# A minibinder for the endoribonuclease YbeY

Target, YbeY from a Paceibacterota bacterium: MLRPDTISIINQTKGKLPRLPFANIKDKILGKKYELSIVFLEDKEIKKINKKYRGKNKPTNVLSFSLAENSGEILLAPDVIKKEAPKFGMNIKNFTGFLIIHGMLHLLGFDHGSTMEAKEEKWKKYFHIK

Starting binder, 87 residues: KKKISLEELVEILKEALEEVEKGNVKEAVEKAVEKLEKYEGQSVFLLKIVLKKYADNPEKLKELLKEAIKGKDVESVVDVFRDFALQ

Computed backbone of the complex, before any changes:
Amino acid sequence: MLRPDTISIINQTKGKLPRLPFANIKDKILGKKYELSIVFLEDKEIKKINKKYRGKNKPTNVLSFSLAENSGEILLAPDVIKKEAPKFGMNIKNFTGFLIIHGMLHLLGFDHGSTMEAKEEKWKKYFHIK
Amino acid sequence: KKKISLEELVEILKEALEEVEKGNVKEAVEKAVEKLEKYEGQSVFLLKIVLKKYADNPEKLKELLKEAIKGKDVESVVDVFRDFALQ
């Protein structure tokens, strides 16, 4: 292989993943050298993690963890995403893409606010996520 | 590539622990990462990241490996590695 793999995408659910350019999104937002793990989890599993690390005893749509200076993971719950997408006026694919962008900006150290929202809109337009 | 079994994972980590206990810490990490690269999956990717993170901290690496080899499935091992990375 001419370039080492810097992204791992694993589906630990029974459903199919949306077709998104995960590697291209990662390379553009986090850089080619950033090592990213993306894992799709059942509600039960992400609930356990959310409780342990965030103190919230409920499933959530996305969790992001910076594991090292240039490495991290994003955990996603497709069943939560499916339920929440209509509330945001988005289909499941687009909402998943948005949450991945959102998670990556958190890995870069951004917090909720107008700066992060502007970057989210920029990347949504770039990747054609409505 | 093939998903790693618990038995294969534990064997790699036990070998790494033996080398860390002999003082061959960086070589232990390099060999463990090389063996893990033969497999695919979230467990492999995360484990390589965390092993590299602790390559310069033999006491933490030893603690991590001792706890991880007690895991009852691959996901339990991954959880141990995540716990250490987030401390």

The site lay across the target's strands, including Glu35, Ser37, Val39, Phe65, Leu67 and Glu73, and an adjoining helix bearing Lys48, Lys52 and Tyr53. The binder faced it with its third helix, including Gln42, Phe45 and Leu46, and its fifth, including Arg82, Asp83 and Leu86. All structures and outcomes here were computed, not measured, and real binding may differ. Every swap was made in the binder, and each mutant was built from and compared with the incumbent, the best design so far.

1. For arginine in place of both Lys53 and Ala85, the model expected binding to fall steeply. The lysine had hydrogen-bonded to the backbone of target Leu67, while the alanine rested against that residue. No reliable complex emerged. Two bulky cations may have crowded this spot, and the starting design stayed.

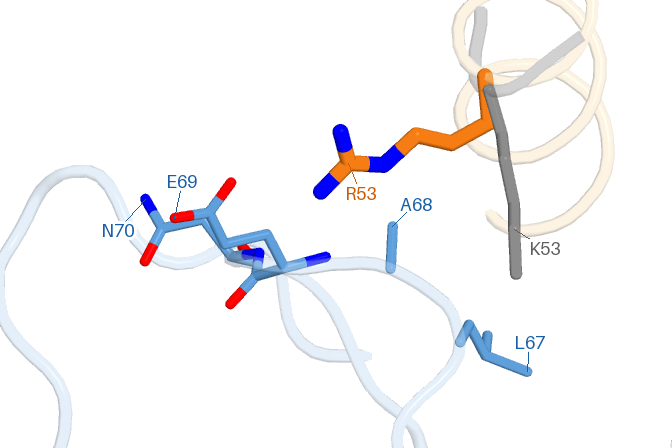
Arginine in place of Lys53, overlaid on the earlier pose near target Leu67 and Ala68, with the old side chain gray, the new one orange and target residues blue. The close-ups each come from a single predicted structure, whose polar contacts are dashed; the text goes by what most predictions agree on, which may be fewer bonds.

2. The mutant with histidine in place of Gln42 and lysine in place of Leu46 was predicted to be less able to bind. Histidine kept the contacts with target Ile10 and Val39 and added a hydrogen bond to Gln12. Lysine still touched target Leu67 and formed a salt bridge with Glu73. These gains perhaps failed to repay the burial of a charge where leucine had been, and neither swap was kept.

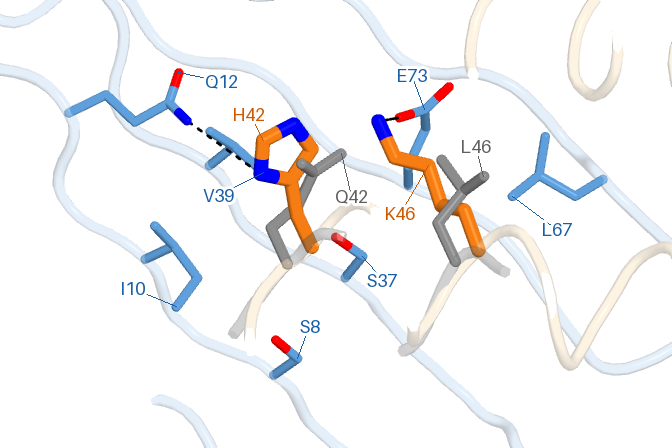
Histidine in place of Gln42 and lysine in place of Leu46, with target Gln12, Val39, Leu67 and Glu73.

3. Glutamine in place of Leu86 made the binder stick more tightly in the model. Leucine had lain against target Tyr53 and Phe65. Glutamine gave up the tyrosine but hydrogen-bonded to the backbone of target Ser66, which probably helped. This mutant became the incumbent.

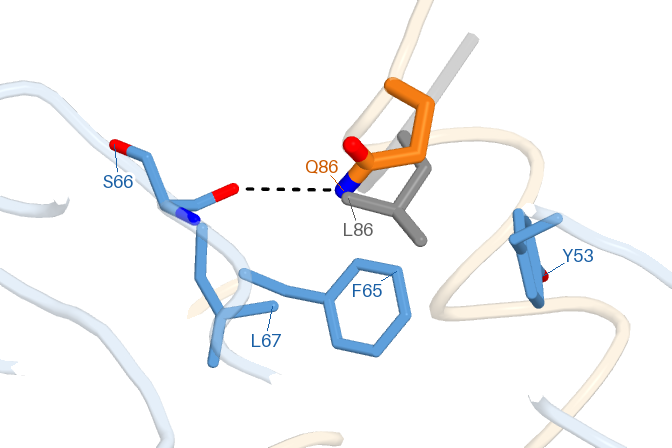
Glutamine in place of Leu86, with target Tyr53, Phe65 and Ser66.

4. With tryptophan in place of Leu46 and glutamate in place of Asp79, the predicted effect on affinity was strongly detrimental. Leucine had fitted against target Leu67, whereas aspartate only grazed target Lys52 and Tyr53. The mutant could not be placed with confidence and was dropped. The indole may have been too large, though the glutamate could also have contributed.

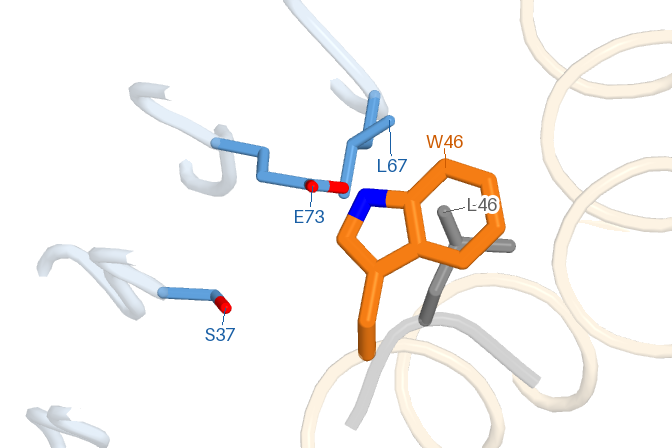
Tryptophan in place of Leu46, with target Ser37, Leu67 and Glu73.

5. For proline in place of Ser43 and threonine in place of Ile49, binding was expected to rise. Position 43 had no stable target contact before or after. Isoleucine had touched target Glu35, Leu67 and Ser71, while threonine touched only the leucine, and binder Glu75 gained a salt bridge to target Lys48. A smaller, polar residue may have suited this partly polar patch, or proline may have stiffened the binder. Both were carried forward.

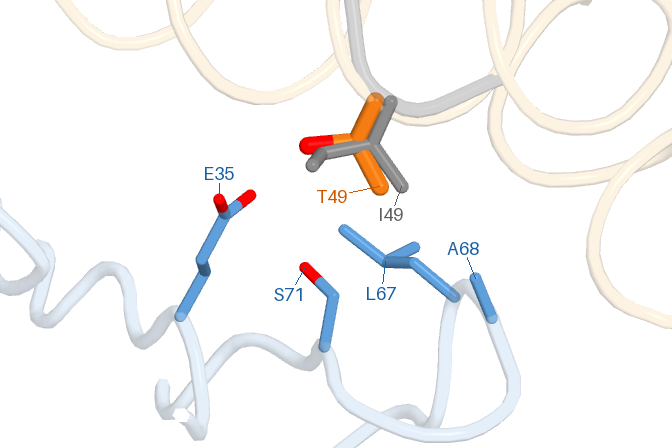
Threonine in place of Ile49, with target Glu35, Leu67 and Ser71.

6. The mutant with glutamate in place of Gln42 and leucine in place of Gln86 was judged by the model better able to bind. Glutamate stayed on target Val39 but traded a hydrogen bond to Glu73 for a close approach of like charges, hardly an explanation for the gain. Leucine lost the bond to target Ser66 and regained Tyr53 and Phe65. Binder Thr49 now hydrogen-bonded to target Ser71, and binder Lys52 paired with target Glu35. Both swaps entered the incumbent.

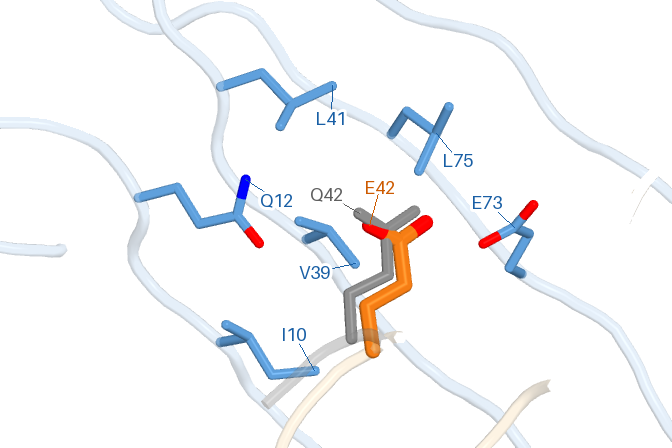
Glutamate in place of Gln42, with target Val39 and Glu73.

7. Aspartate in place of Glu42, with valine in place of Thr49, was predicted to make the binder stick far less tightly. Aspartate added a hydrogen bond to target Ser37 but remained near Glu73. Valine, lacking a hydroxyl, could only lean on target Ser71, and the salt bridge to Glu35 disappeared. Either swap may have been responsible, and both were discarded.

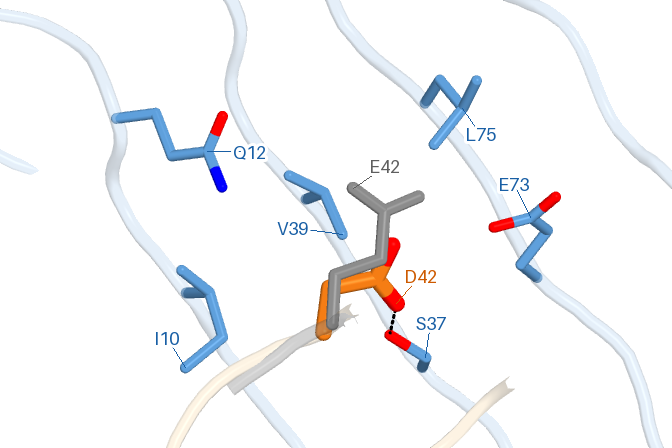
Aspartate in place of Glu42, with target Ser37, Val39 and Glu73.

8. With aspartate in place of Glu42 and isoleucine in place of Phe45, the computed effect on affinity was severely detrimental. The ring had spanned target Glu35, Leu36, Ser37 and Leu67. Isoleucine kept only Glu35 of these, shifting toward Ile7 and Ser8. Aspartate gained hydrogen bonds to target Ser8 and Ser37, but the salt bridges to Glu35 and Lys48 and the bond to the Leu67 backbone were lost. The helix had apparently slipped, and the incumbent stood.

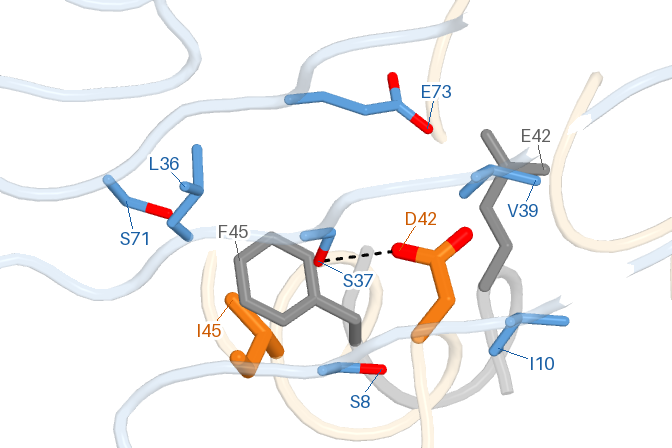
Isoleucine in place of Phe45 and aspartate in place of Glu42, with target Ser8, Ser37 and Val39.

9. For arginine in place of Phe45 and glutamate in place of Ala85, the model expected binding to drop sharply. Both original residues had touched target Leu67, so charges probably suited this greasy surface poorly. The mutant found no dependable binding position and was set aside.

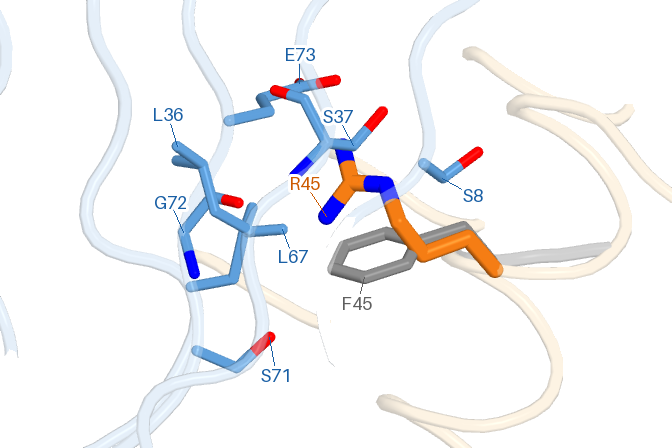
Arginine in place of Phe45, overlaid on the earlier pose near target Leu36, Ser37 and Leu67.

10. Aspartate in place of Phe45, with arginine in place of Lys53, was predicted to leave the binder much less able to bind. The swaps replaced the ring lying across the strands and the amine bonded to the target Leu67 backbone. The modelled complex was too uncertain to read, though a short acid near target Glu35 seemed a poor substitute for the ring. Neither swap was retained.

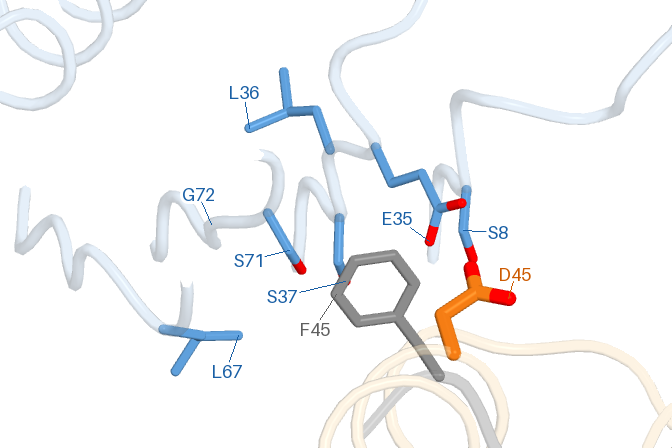
Aspartate in place of Phe45, overlaid on the earlier pose near target Glu35, Ser37 and Leu67.

11. Lysine in place of Glu75 left the binder sticking about as before in the model. The salt bridge to target Lys48 gave way to contact with target Glu45. With both charges nearby, this position seemed to tolerate either sign. The incumbent kept its glutamate.

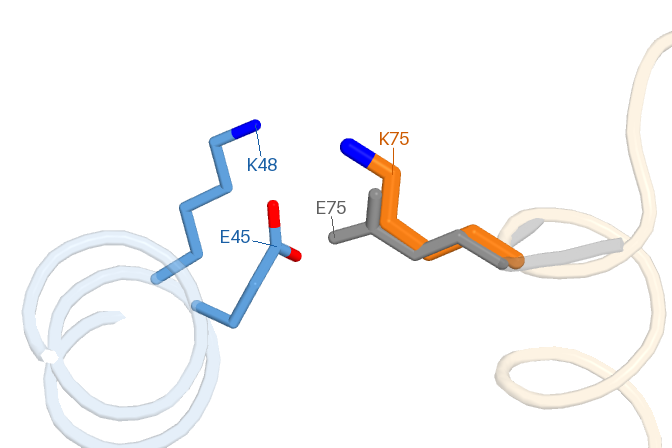
Lysine in place of Glu75, with target Glu45 and Lys48.

12. With methionine in place of Lys1 and glutamine in place of Glu42, the expected effect on affinity was detrimental. Lysine had only brushed target Asp5, and methionine made no lasting contact. Glutamine stayed on target Val39 and removed the like-charge pairing with Glu73, yet the salt bridge to Glu35 vanished. The contacts gave no clear explanation, and the mutant was dropped.

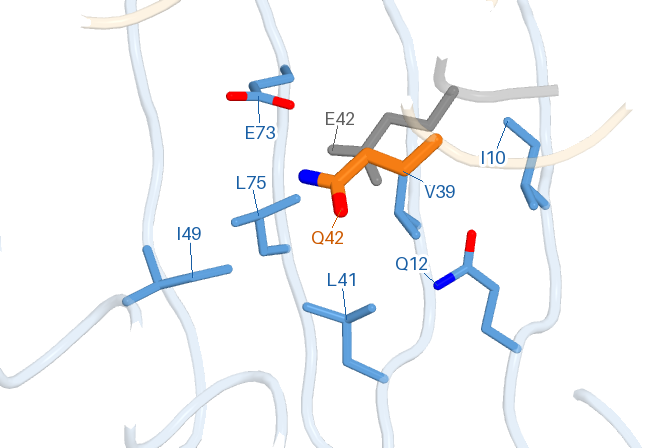
Glutamine in place of Glu42, with target Val39 and Glu73.

13. For isoleucine in place of both Phe45 and Leu86, the model expected binding to fall. Position 45 lost target Leu36 and Leu67, and position 86 lost target Phe65. The salt bridges to Glu35 and Lys48 also broke. Hydrophobicity alone seemed insufficient without the proper shape, and the incumbent remained.

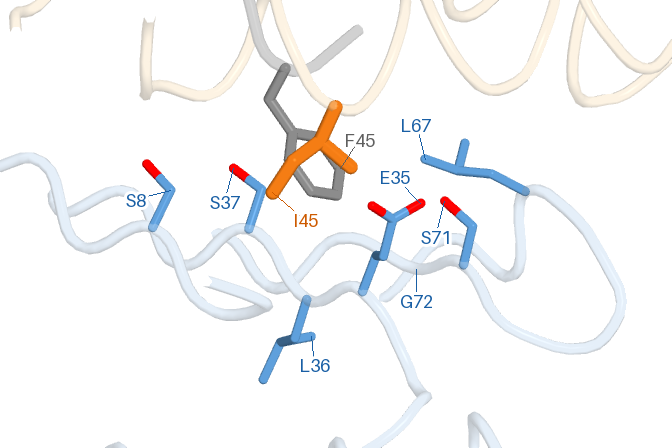
Isoleucine in place of Phe45, with target Glu35, Ser37 and Leu67.

14. The mutant with glutamate in place of Asp79 and phenylalanine in place of Leu86 was computed to be far less able to bind. The longer acid, in a previously marginal position, approached the like charge of target Glu45. The ring kept target Tyr53 and Phe65 and reached Leu67, which lost contact with binder Leu46. Neither swap was carried forward.

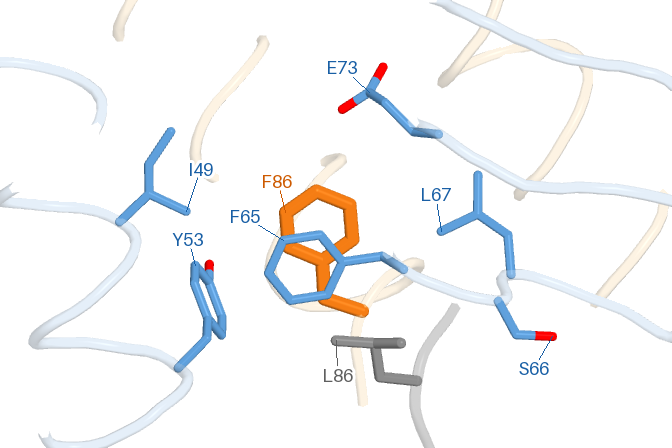
Phenylalanine in place of Leu86, with target Tyr53, Phe65 and Leu67.

15. Phenylalanine in place of Leu86, on its own, made the binder stick far less tightly in the prediction. Again the ring reached target Leu67, binder Leu46 lost that contact, and binder Thr49 lost its bond to target Ser71. This swap thus sufficed for a large loss, probably by displacing the third helix, and leucine stayed.

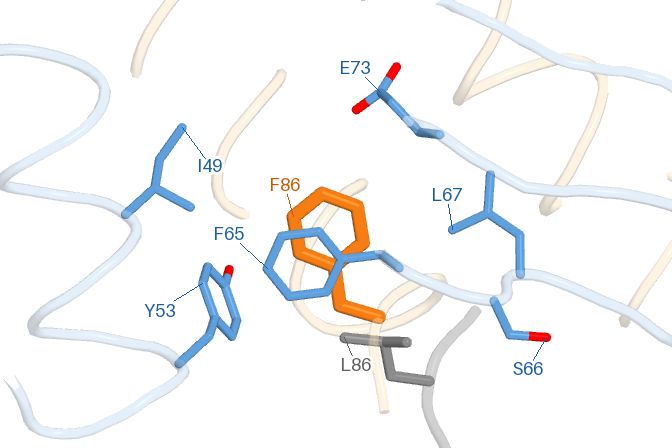
Phenylalanine in place of Leu86, with target Tyr53, Phe65 and Leu67.

16. With tyrosine in place of Phe45 and glutamate in place of Asp83, the predicted effect on affinity was heavily detrimental. Phenylalanine had covered the strands, while aspartate formed a salt bridge with target Lys52 and a hydrogen bond with Tyr53. No trustworthy complex resulted. An extra hydroxyl or methylene may have upset a close fit, and the incumbent held.

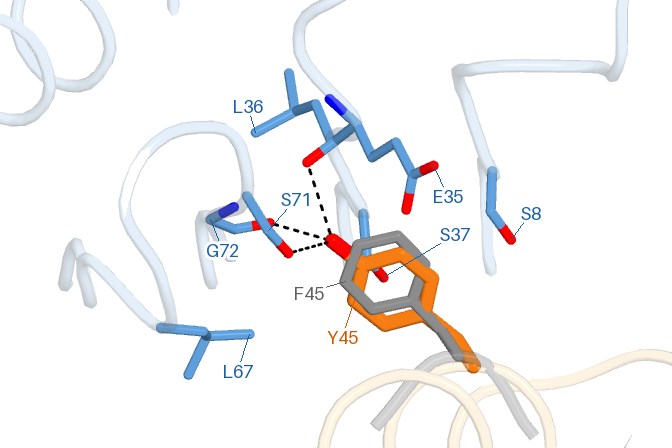
Tyrosine in place of Phe45, with target Glu35, Leu36, Ser37 and Leu67.

The best design was mutant 6, with glutamate in place of Gln42, proline in place of Ser43 and threonine in place of Ile49. Its interface was modelled confidently, and it was predicted to bind far better than the start.

Final binder: KKKISLEELVEILKEALEEVEKGNVKEAVEKAVEKLEKYEGEPVFLLKTVLKKYADNPEKLKELLKEAIKGKDVESVVDVFRDFALQ

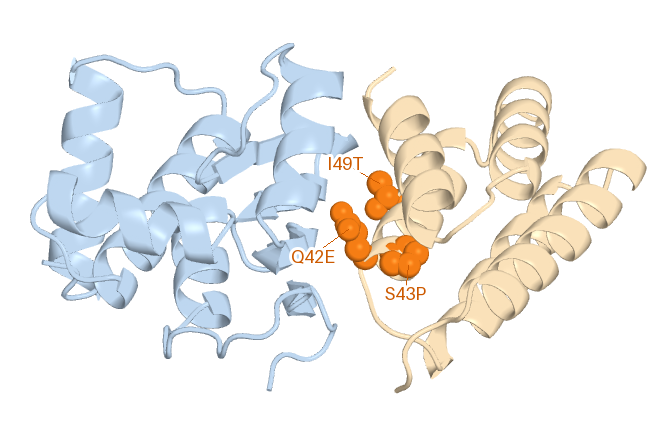
The final complex, with the target pale blue, the binder pale orange and side chains that differ from the start as orange spheres.

The predictions favored a binder that surrounded target Leu67 with nonpolar side chains: phenylalanine at 45, leucine at 46 and alanine at 85. Position 86 accepted leucine against target Tyr53 and Phe65, or glutamine bonded to the Ser66 backbone. Around this core, the favored design set binder Thr49 against target Ser71, Lys52 against Glu35, Lys53 against the Leu67 backbone, Arg82 against Glu73, and Asp83 against Lys52 and Tyr53. It also carried glutamate at 42, despite the neighboring target acid, and proline at 43, while position 75 took either charge.

The clearest thing to avoid was phenylalanine at 86. Every replacement of Phe45, charged or bulky residues at 46 and 85, aspartate at 42 and arginine at 53 also fared poorly in the predictions, though always alongside another swap. Added contacts seemed to count for little when they disturbed the existing fit.